# Fitting a nanobody to an aromatic sheet

How can a binder grip a surface of β-strands where aromatic and aliphatic side chains lie among charged ones? It has to cover the greasy patches without stranding polar groups away from water. That was the problem posed by this site on a target annotated as an actinomycete serine/threonine protein kinase.

The target sequence: MNFLKKALAVGCATAAALAVTPATGNAASSPIAACGGGSYHQIDSHKLGNVATVYLLYNGTTNCVVTWRTNPGNPIRLLAAIAKQKSSGSIGPYINDDDKYTTYAGPVKVDAPGTCIDWGGGVTLNGVWTVWYDGPSHCG

The starting nanobody: QLQLVESGGGLVQAGGSMRLSCAASGSVKNYLMGWHRQAPGKQRELVAAIFHDLLLYDDSVKGRFTISRDNTKNTVYLQMNSLKVEDTAVYYCARFSVATGRFAYWGQGTQVTVSS

Folding the sequences together gives this model.
């Protein structure tokens, strides 16, 4: 159950009241902005038909996934998901965002210097919930 | 070639429970595995998926169905509780192929019939 909150509301939690700001919608204007701007740049993408694109962005330390709709509109189910390979060799845990959105799902992030990741997303495509992933990849 | 064999389907009364199994002739551990269903006259739809610790469910089954796996037996399970007549369908086990970007390996299906 979402509290009508997005991860973008993070900065207020240190006050005497742990106020988590309600999310009223997505504010970011691009995948780079959704990941936090700065030195983030796209390193990969995958199209989900003509409805959405799964973007993988990187800033030198952090891998970030957003799944961005080609044509924003009435909320549809979107998924953004990422995981890293642990020192044990296993993949996980997954960080994911799976909900109905007007524009995009995510950001979801892992710090994986020198480590492989799995990344993926999903969208309702022609009335059918559709998921995709890639990995292990981007191992640097 | 990878083979997937579903079992555990049958007839059950509404409100009842059933567990489906999918035995794979190869690994399920590092793959996106899914249960799909197809009711008469409808498209095949993803019901639940498991990939490492990621669990995904169709909204119509959340809280009622649980996907799981046993990597040592190369088996994926679907525990179905509080069954409804609307859950009546052929249930298919599938494995995702990174090479093609879609579910590409399919079992023959097992019928689940929920009577009122």
């Amino acid at each position: 159950m979402n509290f009508l909150k997005k991860a973008l509301a993070v900065g207020c939690a240190t006050a005497a009241a742990l106020a988590v700001t309600p999310a009223t919608g997505n504010a970011a204007s691009s995948p780079i902005a959704a990941c936090g701007g700065g030195s983030y740049h796209q390193i990969d993408s995958h199209k989900l038909g003509n409805v959405a694109t799964v973007y993988l962005l990187y800033n030198g330390t952090t891998n970030c996934v957003v799944t961005w709709r080609t044509n924003p509109g009435n909320p549809i189910r979107l998924l953004a998901a990422i995981a890293k390979q642990k020192s044990s060799g296993s993949i996980g845990p997954y960080i994911n965002d799976d909900d109905k959105y007007t524009t995009y799902a995510g950001p979801v992030k892992v710090d994986a210097p020198g480590t492989c990741i799995d990344w993926g997303g999903g969208v309702t495509l022609n009335g059918v919930w559709t998921v995709w992933y890639d990995g292990p990849s981007h191992c640097g | 070639q990878l083979q997937l064999v579903e079992s555990g389907g049958g007839l059950v009364q509404a409100g009842g429970s059933m567990r489906l199994s999918c035995a794979a002739s190869g690994s399920v551990k590092n793959y996106l595995m899914g249960w799909h269903r197809q009711a008469p006259g409808k498209q095949r739809e993803l019901v639940a998926a498991i990939f490492h610790d990621l669990l995904l469910y169709d909204d119509s089954v959340k809280g009622r169905f649980t996907i799981s796996r046993d990597n040592t037996k190369n088996t994926v399970y679907l525990q179905m509780n509080s069954l409804k007549v609307e859950d009546t369908a052929v249930y298919y086990c599938a494995r995702f192929s990174v090479a093609t970007g879609r579910f590409a390996y399919w079992g023959q299906g097992t019928q689940v019939t929920v009577s009122s």

All structures and outcomes here were computed, not measured, so every effect on binding is a prediction. Numbering runs sequentially along each chain, without an antibody scheme.

At the start, the binder's CDR2 lay around target Y94, CDR1 and CDR3 met target Y133, and the framework covered target V128, W129 and V131. Each round added mutations to the best design so far and was judged against it.

## Around target Y94 and Y133

Round 1 combined F51W in CDR2 with T100A in CDR3. F51 rested against target Y94, D118 and Y133, while T100 had no lasting contact. The variant was superior by the score, and both mutations were carried forward. W51 touched target A81 and both tyrosines and hydrogen-bonded to Y94. Binder A100 stayed clear, so the tryptophan was the likelier contributor, though it was not tested alone.

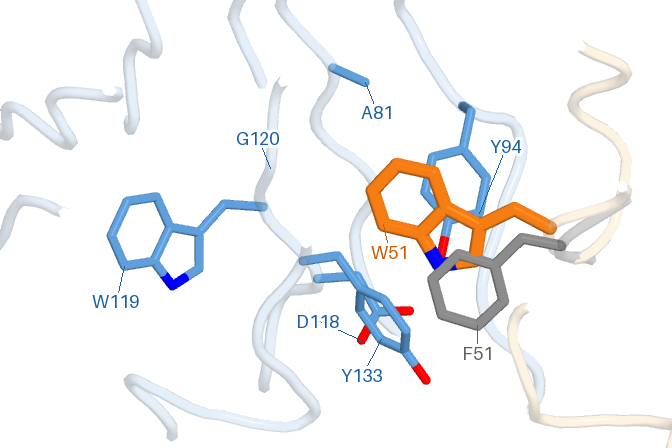
F51W near target A81, Y94, D118 and Y133, with the old side chain gray, the new one orange and target residues blue. Only one of the repeated predictions is pictured each time, with dashes for its possible hydrogen bonds; the description keeps to bonds found in a majority of the models.

Round 2 paired L32F in CDR1 with D58Y in CDR2. L32 lay against target Y133, and D58 grazed target R77 and W129. By the score, this was far inferior. F32 added target V131 and Y58 settled on target W129, but framework Q43 lost a hydrogen bond to the target's N126 backbone. The larger rings may have disturbed the framework's fit.

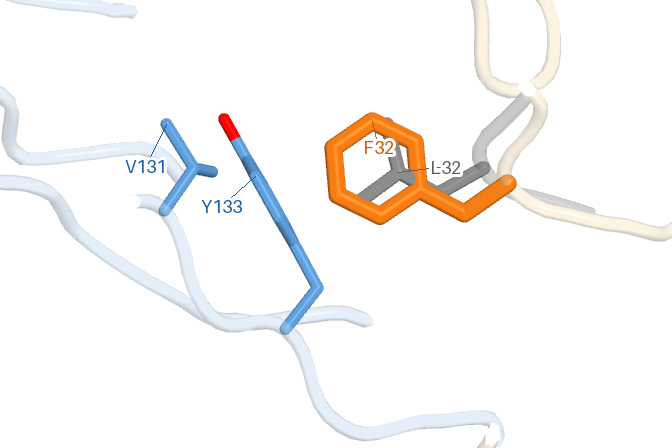
L32F beside target V131 and Y133.

In round 3, H52W replaced a CDR2 histidine touching target I91 and Y94, and F96M replaced a CDR3 ring touching target W132 and Y133. The result scored as far inferior. Those contacts survived and M96 added target V131, but binder Q43 and W51 lost their hydrogen bonds, suggesting strain across the interface.

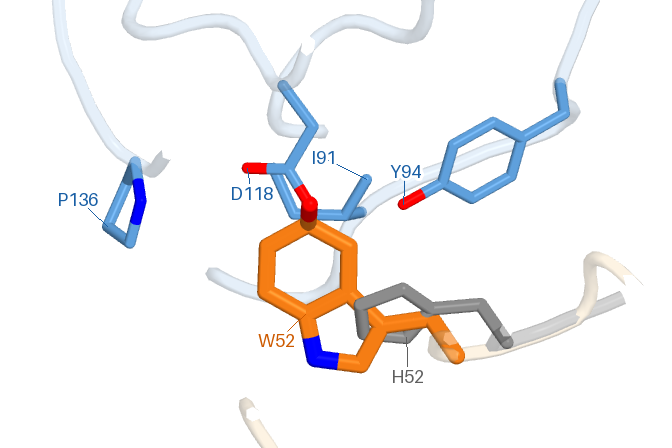
H52W near target I91 and Y94.

Round 4 brought D58L, at the fringe of target R77 and W129, and V98D, where a CDR3 valine leaned on target Y133. It was far inferior, and the binder could not be placed reliably. Putting a charge against an aromatic ring, or removing one near an arginine, could have been costly.

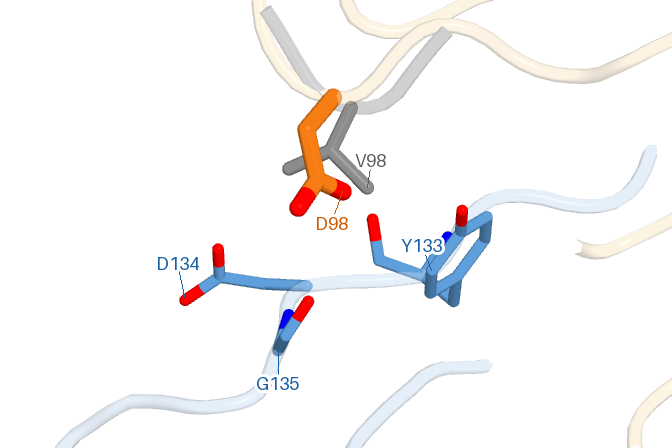
V98D near target Y133, D134 and G135.

## CDR2 and the strands of the sheet

Round 5 tried L54V and Y57F. L54 sat on target Y94 and N96, while the backbone of Y57 hydrogen-bonded to target R77. The score put the pair far below the best design so far, with no dependable binding geometry. Valine may have been too short; the contacts did not explain any need for the tyrosine's hydroxyl.

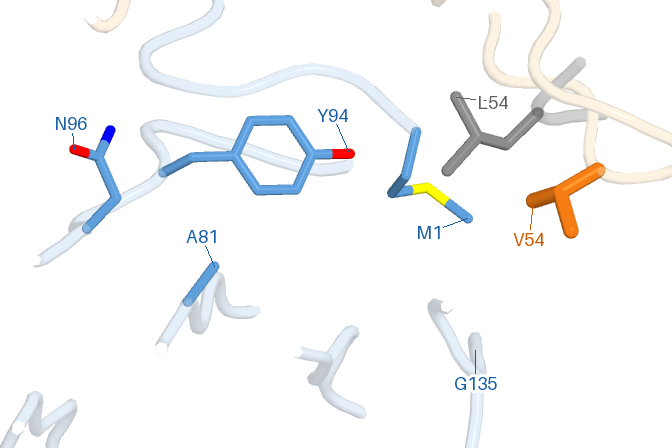
L54V near target A81, Y94 and N96.

In round 6, L32W and F96L changed two residues lying on target Y133, with F96 also meeting target W132. This variant was inferior by the score. W32 spread over target L79, W129, V131 and Y133, while L96 touched only V131. The binder shifted, its L56 reaching target D98 and its G101 forming a backbone hydrogen bond with target V131. Framework Q43 lost target N126 and V128, and framework L46 lost V131. The gains apparently did not repay the losses.

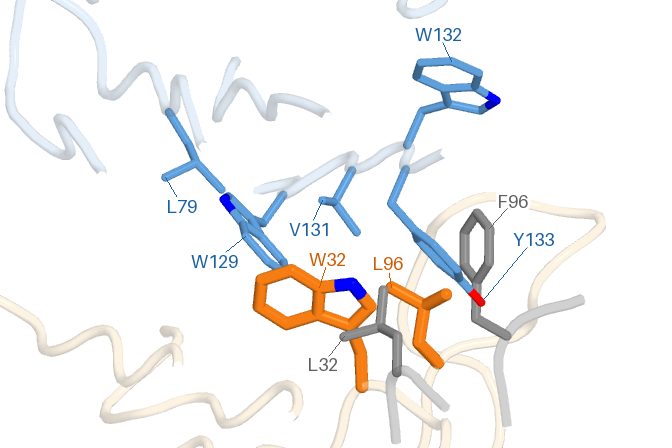
L32W and F96L among target L79, W129, V131, W132 and Y133.

Round 7 again shortened the leucine on target Y94 and N96, pairing L54V with Y57T beside target R77. It proved far inferior. T57 kept the backbone bond, but V54 no longer reached N96. Binder D53 lost its hold on target P93 and the Y94 backbone, and binder L46 left target V131. Leucine's reach may have helped seat the loop.

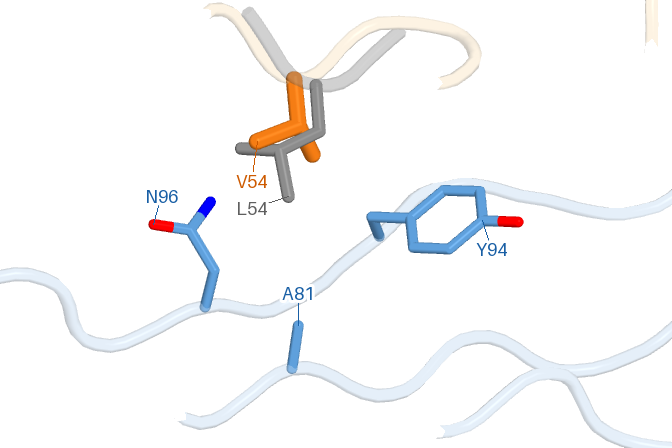
L54V beside target A81, Y94 and N96.

Round 8 introduced D53F and L56M in CDR2. D53 touched target P93 and hydrogen-bonded to the Y94 backbone, and L56 rested on target L79. The variant was far inferior by the score, and its placement was uncertain. A phenyl side chain cannot replace aspartate's hydrogen bond, which offered one plausible reason.

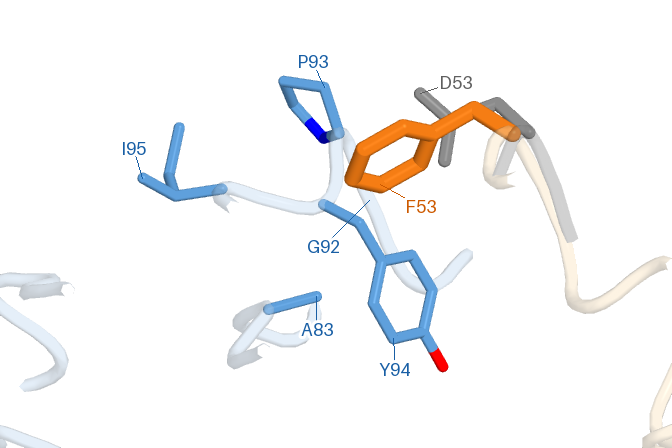
D53F laid onto the earlier design's pose, near target P93 and Y94.

Round 9 made L32K, at the contact with target Y133, and D58W, at the edge of target R77 and W129. It scored as far inferior and gave no trustworthy complex. Burying lysine's charge was probably unfavorable, although losing the aspartate may also have mattered.

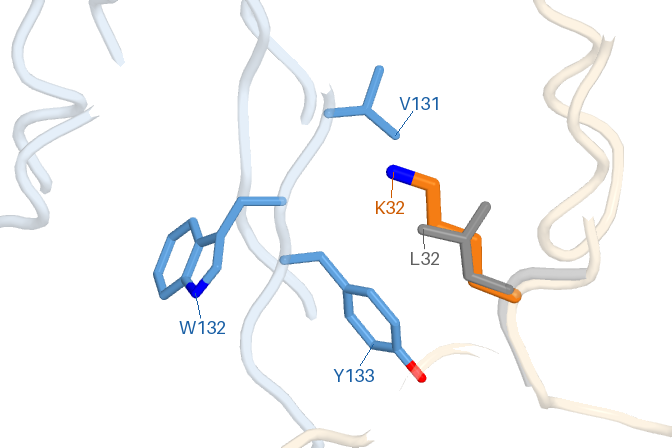
L32K laid onto the earlier design's pose, near target V131, W132 and Y133.

## Target W132, Y133 and the Y94 loop

In round 10, Y31L replaced a CDR1 tyrosine that skimmed target Y133, and F96H changed the ring on target W132 and Y133. The outcome was far inferior. L31 made no steady contact, while H96 kept both partners. Binder H52 gained a hydrogen bond to target Y94, and binder D53 slipped off target P93. These small changes explained little, though histidine may have been too polar for its aromatic neighbors.

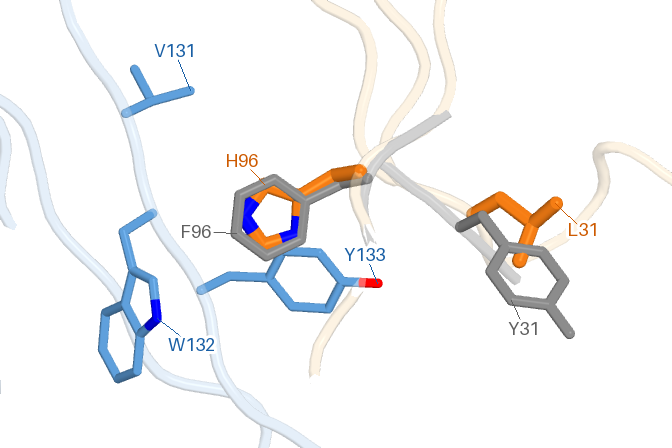
F96H and Y31L near target V131, W132 and Y133.

Round 11 combined W51M and D53K. W51 touched target A81, Y94 and Y133, D53 touched target P93, and both hydrogen-bonded to Y94. By the score the pair was far inferior, and no convincing pose emerged. Lysine's side chain cannot accept a hydrogen bond, so an anchor was probably lost.

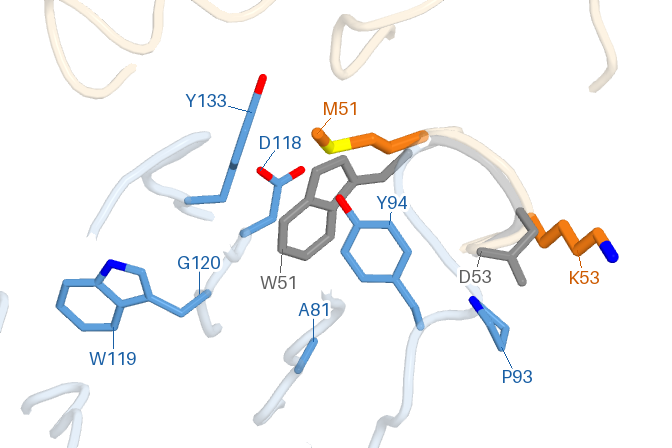
W51M and D53K laid onto the earlier design's pose, near target A81, P93, Y94 and Y133.

Round 12 used D53S and L54S, shrinking the residues that covered target P93, Y94 and N96. This was far inferior, leaving the binder's position unresolved. The serines presumably supplied neither aspartate's reach nor leucine's nonpolar surface.

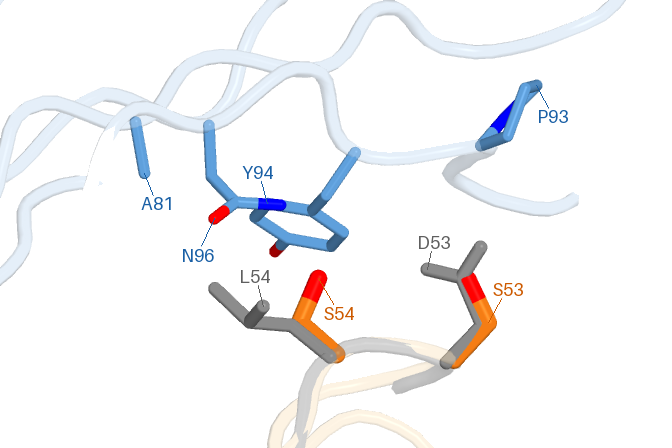
L54S and D53S laid onto the earlier design's pose, near target P93, Y94 and N96.

Round 13 joined Y57E, at the backbone bond to target R77, with F96W, at the contact with target W132 and Y133. The variant ranked as far inferior, with no reliable model of the complex. Tryptophan may have been too bulky there, and an acid near the arginine brought no rescue.

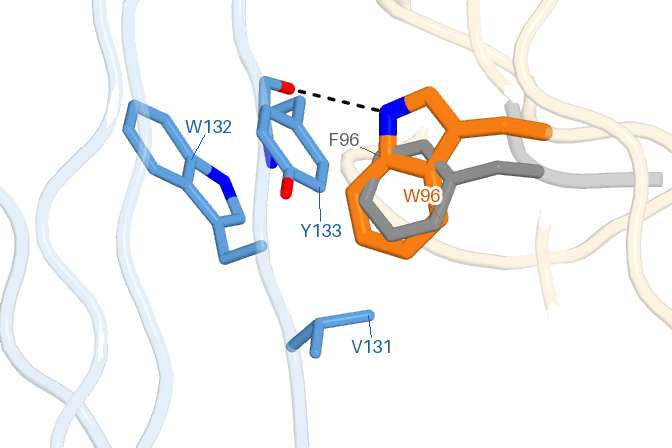
F96W beside target V131, W132 and Y133.

Round 14 made W51L and F96Y. W51 had contacted target A81, Y94 and Y133, with a hydrogen bond to Y94, and F96 lay on target W132 and Y133. The pair was superior by the score and became the best design so far. L51 still touched both tyrosines, and binder D53 regained packing against Y94. Y96 kept the ring's contacts and added a hydrogen bond to the target's Y133 backbone. That bond plausibly helped, but neither mutation was tested alone.

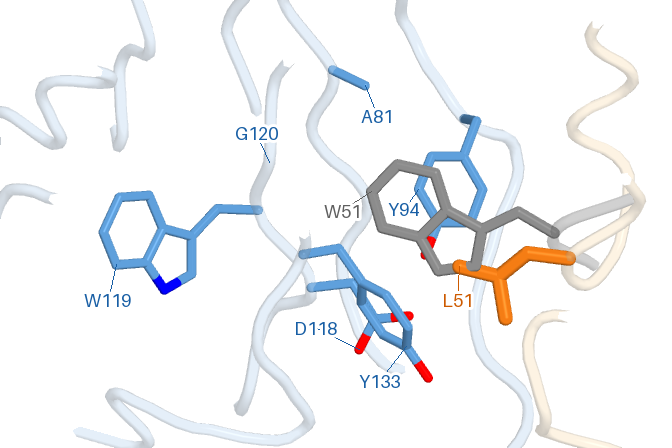
W51L among target A81, Y94, D118 and Y133.

In round 15, L51I altered the leucine on target Y94 and Y133, and H52G removed the side chain on target I91 and Y94. The score was about level, so neither was kept. I51 held both tyrosines and, like binder N30, reached target I91. These gains perhaps compensated for G52 only brushing I91 and for binder D53 losing its packing on Y94.

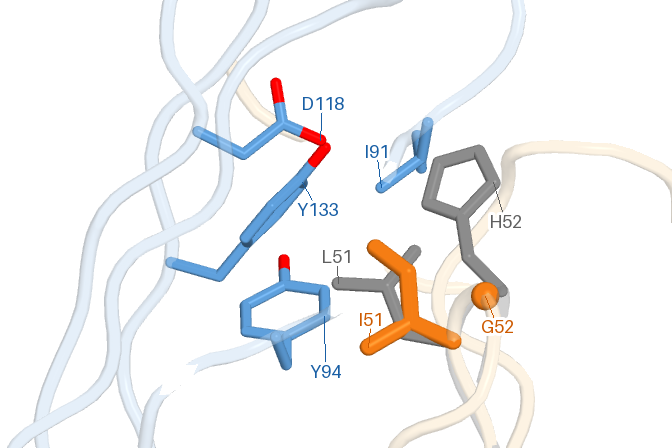
L51I and H52G near target I91, Y94 and Y133.

Round 16 paired L54N, at the contact with target Y94 and N96, with D58Q, where the aspartate lightly touched target R77. It was far inferior by the score, and the binder found no well-defined position. A polar amide probably suited the tyrosine less than leucine had, and the lost charge may have contributed.

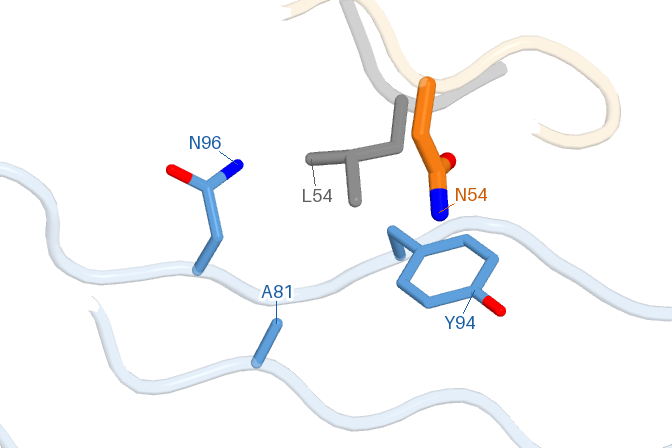
L54N laid onto the earlier design's pose, near target A81, Y94 and N96.

## The interface as a whole

The best design overall came from round 14. Carrying F51L, F96Y and T100A relative to the start, it was far superior to that design by the score, and its interface was predicted with confidence.

Its sequence: QLQLVESGGGLVQAGGSMRLSCAASGSVKNYLMGWHRQAPGKQRELVAAILHDLLLYDDSVKGRFTISRDNTKNTVYLQMNSLKVEDTAVYYCARYSVAAGRFAYWGQGTQVTVSS

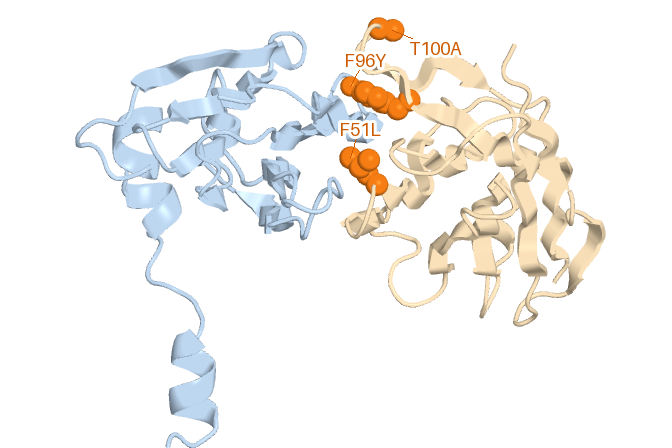
The final complex, with the target pale blue, the binder pale orange and side chains that differ from the start as orange spheres.

What did this target want? Mutations always came in pairs, so preferences at single positions remained inferences. Around target W132 and Y133, the predictions favored tyrosine at binder position 96, offering both a ring and a hydroxyl for the backbone, flanked by aliphatic L32 and V98. Around target Y94, they favored binder D53 for its hydrogen bond and L54 for its nonpolar reach. Binder position 51 accepted several hydrophobic shapes, and H52 was dispensable alongside I51.

The predictions also favored keeping binder Y57 and D58 near target R77, and preserving the framework contacts of Q43 and L46. They disfavored variants with a charge at binder position 32 or 98, a shorter or polar residue at 54, or any tested replacement for D53, as well as those that gained packing at the expense of bonds to the target's backbone.